Scientist: The target is a bacterial GIY-YIG domain-containing protein: MEWQPCVYILASRRHGTLYVGVTSNLIGRLIQHREGLIPGFTSRYGVHRLVWYDVADTMEAAIHREKQLKRWNRDWKLRLIEEHNPGWDDLALGLGLPPVKESDT

The starting binder is a nanobody, numbered sequentially along its chain: QVQLQESGGGLVQAGGSLRLSCAASGYLFGLVFMGWYRQAPGKEREFVAAINRRGDTLYADSVKGRFTISRDNAKNTVYLQMNSLKPEDTAVYYCAAHLLERRMLKLYWGQGTQVTVSS

A model of the two together, with the target as the first chain:
Amino acid sequence: MEWQPCVYILASRRHGTLYVGVTSNLIGRLIQHREGLIPGFTSRYGVHRLVWYDVADTMEAAIHREKQLKRWNRDWKLRLIEEHNPGWDDLALGLGLPPVKESDT
Amino acid sequence: QVQLQESGGGLVQAGGSLRLSCAASGYLFGLVFMGWYRQAPGKEREFVAAINRRGDTLYADSVKGRFTISRDNAKNTVYLQMNSLKPEDTAVYYCAAHLLERRMLKLYWGQGTQVTVSS
């Protein structure tokens, strides 16, 4: 049983380090990322700003999209983000989450 | 335009119960889930619970087992049954609705209702 299948991209900053993920619960997954409950790349490199996401009809479709995006080069991901988020705004604010904690980097 | 009307907040003793309600009205095309957030003084707003159109629920760990979210699809209303309340649950509770617009989730907020739990 699926909430809202989503593929998403996190960034450390505008044009920063990118992370592509997939989830059935975007809000819950973002909370886990921010609390450091997901060990690995995003917690190690402070990659927490939600800069893009896409809601899919099924988890299967979302996983397919995630694999596709992971094969894309960086320039293609940047274009995807900027198509609808040219300012690299933190889209999590629109989902009801507070701002990502200020970073020195 | 989406409007959210909250009710049910108040003052309660520790160990007590409250039931919050939130009725959604207006243009609800694309409504995917509704839920509750809370904000205690000096703290950031935090997720509490959510329910989607199919009745699937999500809870923050801090309220799991004590709070129950439910919905009445005919009325576009969600309820938060809060049992075994603790002073740490004291906060303004906000109803939220997420609507899917052009493959993005848009968030609408209620005005908030105060819940105060005294020891």
């Amino acid at each position: 049983m699926e909430w809202q299948p989503c593929v998403y991209i996190l960034a450390s900053r505008r044009h920063g380090t990118l992370y592509v993920g997939v989830t059935s619960n975007l809000i819950g997954r973002l909370i886990q990322h921010r609390e450091g409950l997901i060990p690995g790349f995003t917690s190690r490199y402070g990659v927490h700003r939600l800069v893009w996401y896409d809601v899919a009809d099924t988890m299967e479709a979302a996983i397919h999209r995630e694999k596709q995006l992971k094969r894309w080069n960086r320039d293609w991901k940047l274009r995807l983000i900027e198509e609808h988020n040219p300012g690299w705004d933190d889209l999590a604010l629109g989902l009801g989450l507070p701002p990502v904690k200020e970073s020195d980097t | 335009q989406v409007q959210l009307q909250e009710s049910g907040g108040g003052l309660v003793q520790a160990g007590g119960s409250l039931r919050l309600s939130c009725a959604a009205s207006g243009y609800l095309f694309g409504l995917v889930f509704m839920g509750w957030y809370r904000q205690a003084p000096g703290k950031e707003r935090e997720f509490v619970a959510a329910i989607n159109r199919r009745g699937d629920t999500l809870y923050a760990d801090s309220v799991k087992g004590r709070f129950t979210i439910s919905r009445d699809n005919a009325k576009n209303t969600v309820y938060l049954q809060m049992n075994s309340l603790k002073p740490e649950d004291t906060a303004v509770y906000y109803c939220a609705a997420h609507l899917l617009e052009r493959r993005m989730l848009k968030l609408y907020w209620g005005q908030g209702t105060q819940v105060t739990v005294s020891s």

Where do they meet?

Colleague: All structures and binding outcomes here are computed, not measured. The nanobody's CDR1 and CDR2 loops gather around the target's N-terminal loop, mainly Trp3. CDR3 lies along the target strand from Tyr53 to Val55 and reaches the helix residues Ile27 and Leu95. Framework residues meet target Ile31, Leu95, Gly96 and Pro98.

Scientist: With that design as the reference, what does Leu100 to Trp in CDR3 do?

Colleague: It ranks worse. Leu100 rests against target Val55, whereas the variant has no reliably placed complex. The indole may be too bulky there, but no new contacts are available to check that.

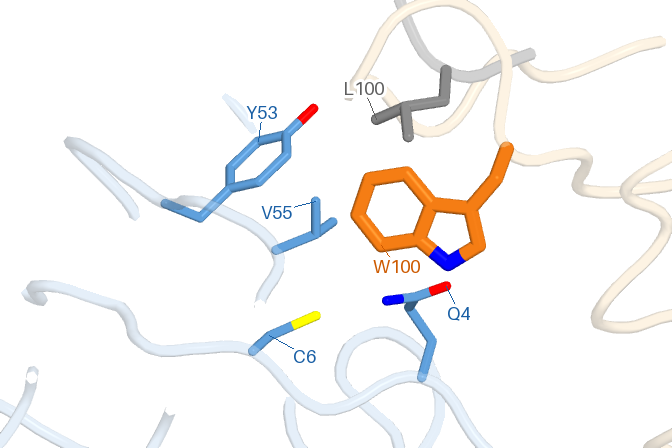
Leu100 to Trp near target Gln4, Cys6, Tyr53 and Val55, with the old side chain gray, the new one orange and target residues blue. These views use one predicted model apiece and draw its polar contacts as dashes; the text follows the consensus of the predictions, so the two can differ.

Scientist: What about Ala50 to Val with Ile51 to Leu, in CDR2?

Colleague: The calculation disfavors the pair. Ala50 sits against target Trp3, which Ile51 only grazes, and the variant's placement is uncertain. A branched valine might crowd the tryptophan, though this trial cannot separate the replacements.

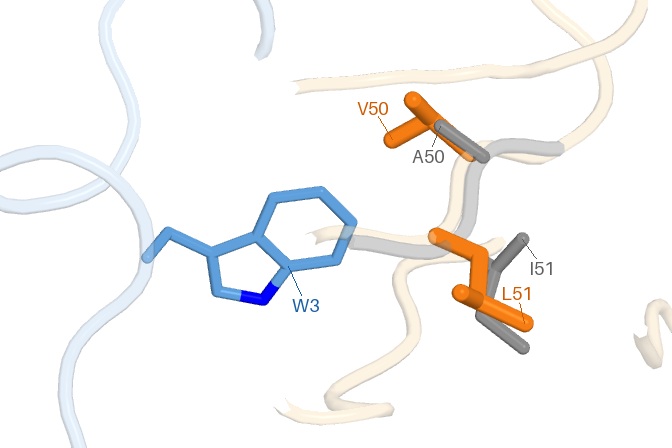
Ala50 to Val and Ile51 to Leu, overlaid on the reference pose beside target Trp3.

Scientist: And Phe33 to Pro in CDR1, with Leu105 to Phe in CDR3?

Colleague: Together they are predicted to improve binding, and both enter the reference. Phe105 keeps leucine's backbone hydrogen bond to target Tyr53 and its contacts with Tyr53 and Leu95, while adding Gln4, Cys6 and Val55. Pro33 retains target Trp3 but loses Ile27, and some CDR2 contacts disappear. The ring at 105 plausibly fills a largely hydrophobic patch better, although neither replacement is isolated here.

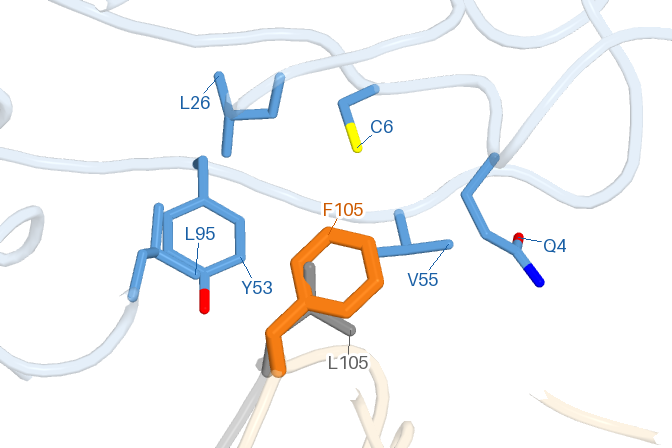
Leu105 to Phe among target Gln4, Cys6, Tyr53, Val55 and Leu95.

Scientist: How does Arg103 to Thr in CDR3 fare?

Colleague: Predicted affinity is far lower. Arg103 forms a salt bridge with target Asp54 and hydrogen bonds to the backbone of Val55. The variant cannot be positioned with confidence, but a short, neutral threonine presumably lacks both the reach and the charge for that role.

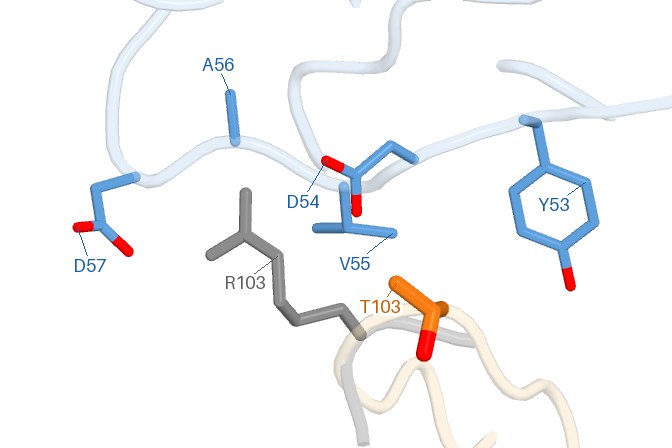
Arg103 to Thr, overlaid on the reference pose along target Tyr53 through Asp57.

Scientist: What happens with His98 to Phe and Arg102 to Gly, both in CDR3?

Colleague: This variant ranks better and becomes the reference. His98 only brushes target Ile27, while Phe98 lies against both Ile27 and Trp3. Position 102 has no stable target contact either way. A nonpolar ring probably suits those hydrophobic neighbors, but glycine could also help by letting the loop bend differently.

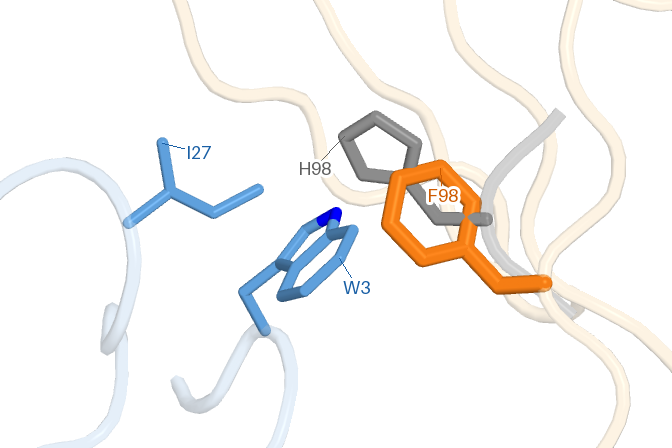
His98 to Phe beside target Trp3 and Ile27.

Scientist: What does Leu100 to Ala do on that background?

Colleague: It is predicted to impair binding. The contact with target Val55 goes, as does a hydrogen bond from binder Asn52 to the backbone of target Trp3. A methyl group seems too short to reach the strand.

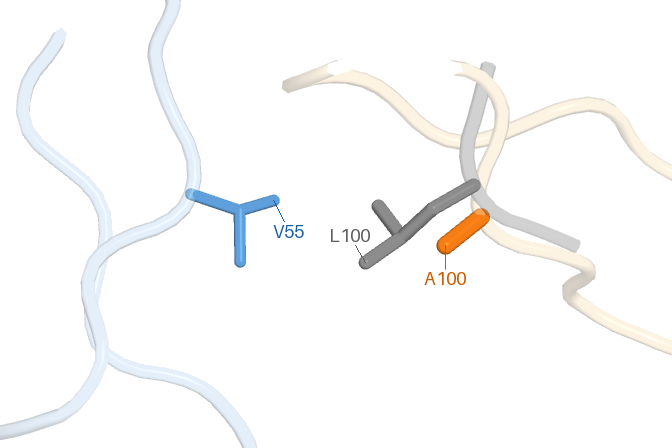
Leu100 to Ala beside target Val55.

Scientist: And Leu100 to Pro?

Colleague: By the model, it is less likely to bind. Proline touches target Trp3 instead of Val55, while binder Ala50 and Asn52 lose interactions with Trp3. Its constrained backbone may reshape CDR3 and disturb the neighboring contacts.

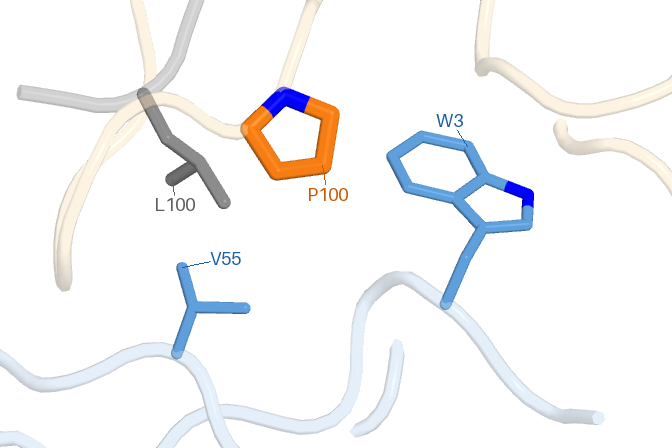
Leu100 to Pro with target Trp3 and Val55.

Scientist: What comes of Thr57 to Tyr in CDR2, together with Phe105 to Ser in CDR3?

Colleague: The pair ranks far worse. Thr57 makes no lasting contact with the target, whereas Phe105 nestles against target Gln4, Val55 and Leu95. The variant's position is too uncertain to read new contacts from it. A small, polar serine would probably leave that patch uncovered, but a bulky tyrosine at 57 could also contribute to the loss.

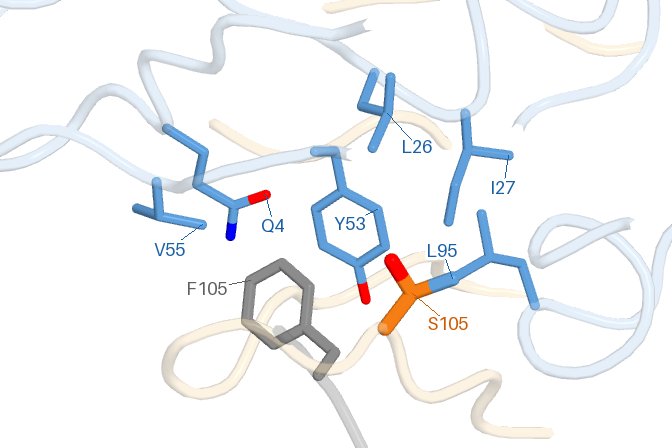
Phe105 to Ser among target Gln4, Tyr53, Val55 and Leu95.

Scientist: What about Pro33 to Phe, returning CDR1 to its starting sequence?

Colleague: The calculation favors it, so the reference now carries Phe33. Both residues meet target Trp3, but phenylalanine also reaches Ile27, and binder Val32 regains target Gln4. The broader ring may cover this surface better. That suggests Phe105 drove the earlier paired gain, though the background has changed since.

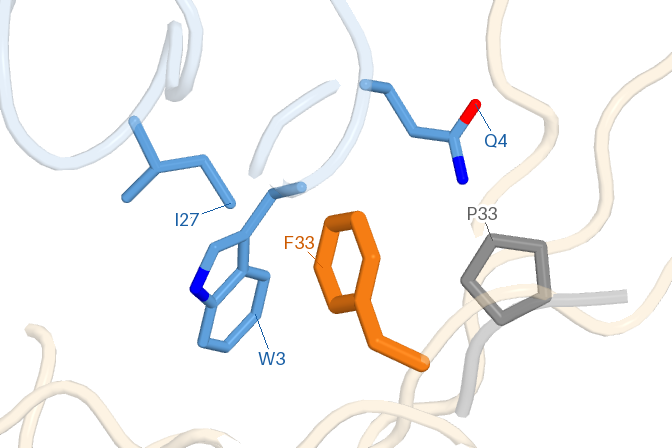
Pro33 to Phe beside target Trp3, Gln4 and Ile27.

Scientist: How does Leu100 to Lys compare?

Colleague: It ranks worse. Lysine keeps the contact with target Val55 and adds a salt bridge to Asp57, so the contacts do not explain the result. Stripping water from its charge may cost more than the bridge returns.

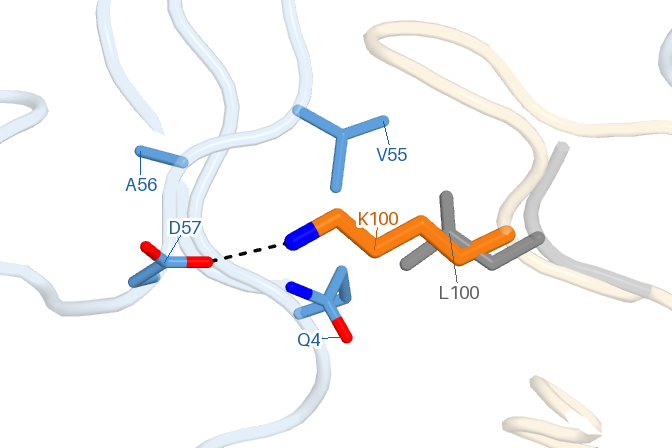
Leu100 to Lys near target Val55, Ala56 and Asp57.

Scientist: And Leu58 to Gly in CDR2, with Phe98 to Ile in CDR3?

Colleague: The calculation strongly disfavors them. In the reference, Leu58 leans on target Trp3, and Phe98 on target Ile27 and Leu95. Gly58 merely skims target Met1, and Ile98 hardly reaches the ring's former partners. Binder Arg103 also loses its backbone pairing with target Val55. Both replacements remove hydrophobic surface, so either or both could be responsible.

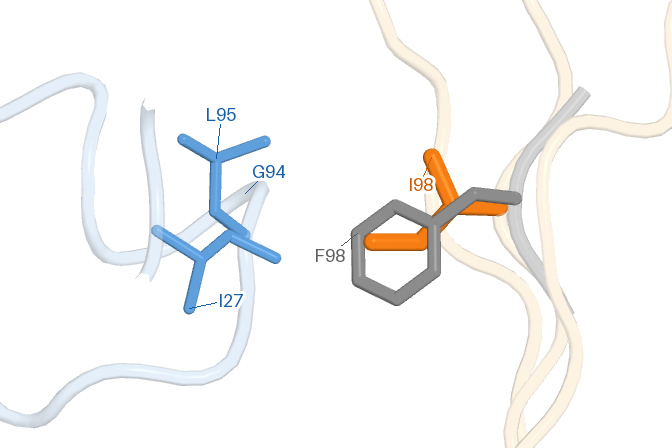
Phe98 to Ile near target Ile27, Gly94 and Leu95.

Scientist: What does Leu107 to Val in CDR3 do?

Colleague: Predicted affinity is higher, and Val107 joins the reference. Leucine touches target Gly94 and Leu95, while valine keeps only Leu95, and binder Phe33 loses its contact with target Ile27. Nothing in these contacts accounts for the gain. Perhaps the compact, beta-branched side chain sits more easily against the end of the helix or steadies the base of CDR3.

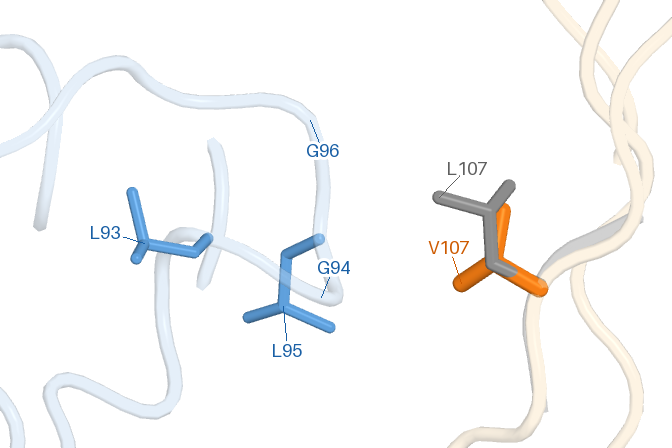
Leu107 to Val along target Leu93 through Gly96.

Scientist: How about Arg103 to Tyr?

Colleague: That variant is far less likely to bind, by the model. Tyrosine still lies against target Asp54 and keeps the backbone pairing with Val55, but the salt bridge and arginine's additional hydrogen bond to the Val55 backbone are gone. Taken with the threonine trial, this suggests that bulk is no substitute for the guanidinium group, which supplies both a positive charge and hydrogen bond donors.

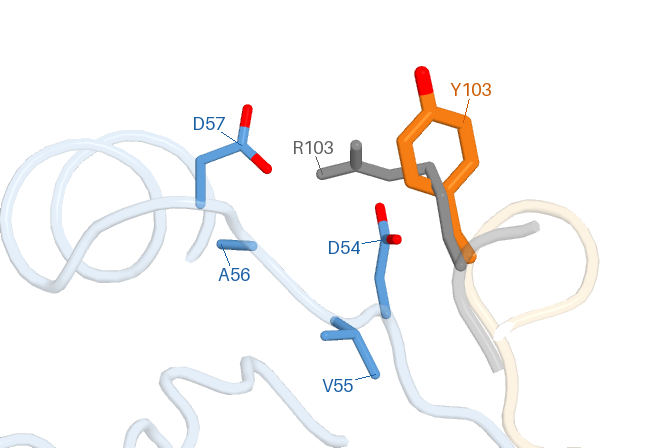
Arg103 to Tyr beside target Asp54 through Asp57.

Scientist: What happens with Asp56 to Asn in CDR2 and Val107 to Arg in CDR3?

Colleague: They are predicted to impair binding. Asp56 touches target Met1 and Trp3 and hydrogen bonds to the backbone of Glu2, whereas Asn56 keeps only Trp3. Arg107 trades valine's contact with target Leu95 for a hydrogen bond to the backbone of Leu93. That bond may not make up for the losses at the two sites, though their shares cannot be separated.

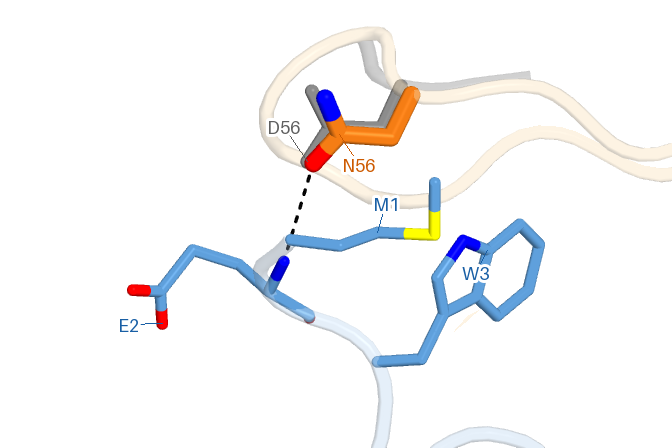
Asp56 to Asn beside target Met1, Glu2 and Trp3.

Scientist: And the CDR3 neighbors, Met104 to Arg with Phe105 to Leu?

Colleague: Predicted affinity is lower. Arg104 rests on target Tyr53 as methionine does and adds a hydrogen bond to its backbone. Leu105 keeps its own backbone bond to Tyr53 and the contact with target Leu95, but gives up the ring's packing against Gln4, Cys6, Tyr53 and Val55. Binder Arg103 also loses a hydrogen bond to target Val55. This fits a preference for phenylalanine at 105, although Arg104 may carry a cost too.

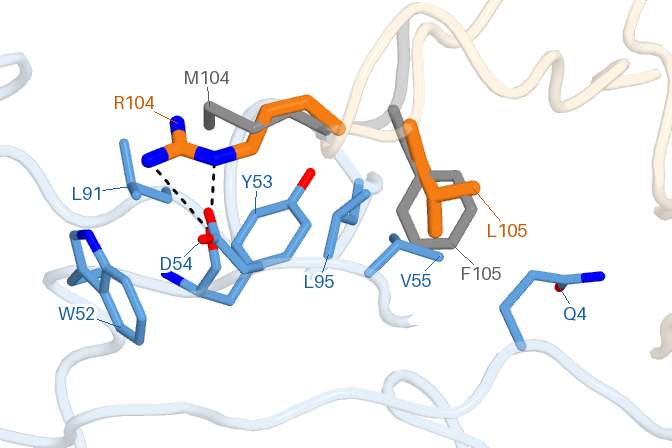
Met104 to Arg and Phe105 to Leu near target Gln4, Tyr53, Val55, Leu91 and Leu95.

Scientist: What does Asn52 to Asp in CDR2 do?

Colleague: It ranks far worse. Both side chains touch target Trp3, but aspartate loses the hydrogen bond to the backbone of target Glu2, and binder Arg54 no longer lies against that glutamate. Asparagine's amide can donate a hydrogen bond, which a carboxylate cannot. That difference, along with a new negative charge near Glu2, is the likely reason.

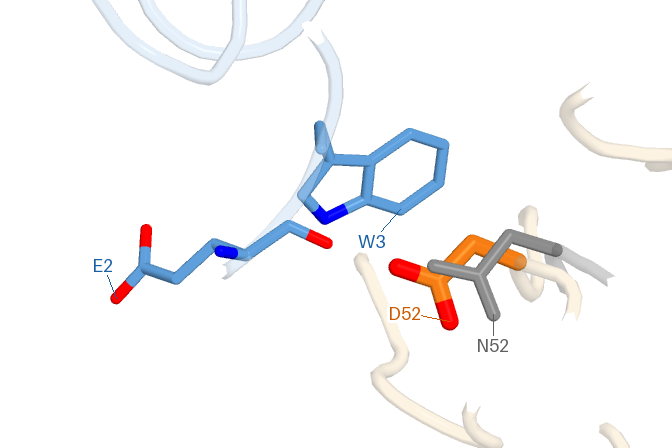
Asn52 to Asp beside target Glu2 and Trp3.

Scientist: Which design ranks best overall?

Colleague: It is the reference carrying His98 to Phe, Arg102 to Gly, Leu105 to Phe and Leu107 to Val, with Phe33 as it is at the start. It ranks far better than the starting design, and its interface is predicted with confidence. Its sequence is: QVQLQESGGGLVQAGGSLRLSCAASGYLFGLVFMGWYRQAPGKEREFVAAINRRGDTLYADSVKGRFTISRDNAKNTVYLQMNSLKPEDTAVYYCAAFLLEGRMFKVYWGQGTQVTVSS

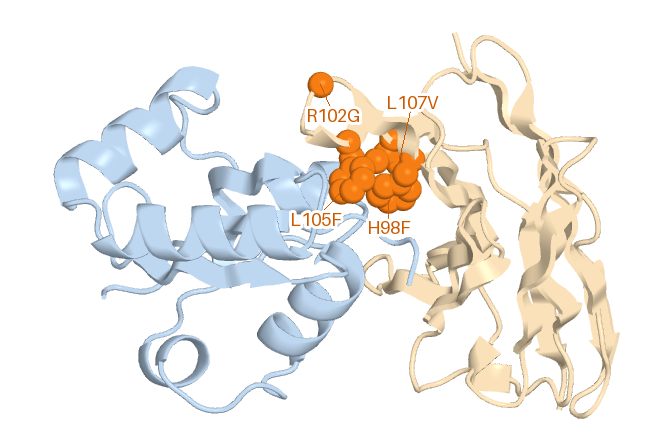
The whole final complex, with the target pale blue, the binder pale orange and the side chains that differ from the start as orange spheres.

Scientist: So what does this target want from a binder?

Colleague: The predictions favor a CDR3 that hydrogen bonds along the target strand from Tyr53 to Val55 and covers the hydrophobic surface beside it. Binder Arg103 supplies a long, positive side chain for target Asp54, and binder Leu100 a medium-sized nonpolar one for target Val55. Phenylalanines appear to suit position 105, between the strand and target Leu95, and position 98, against target Ile27 and Leu95, though both are judged only from paired replacements. At 107, compact valine is preferred to leucine.

Around target Trp3 and Glu2, the favored design has an aromatic ring at 33 and a neutral hydrogen bond donor at 52, and it retains binder Ala50, Arg54, Asp56 and Leu58. Its framework residues Tyr37, Glu44, Phe47 and Trp109 complete the interface, but no trial varies them.

Among single replacements, the predictions weigh most heavily against losing the arginine at 103 or putting an acid at 52. They also disfavor tryptophan, alanine, proline and lysine at 100, and the pairs that remove the ring at 98 or 105. An extra salt bridge or hydrogen bond does not by itself make a variant rank better.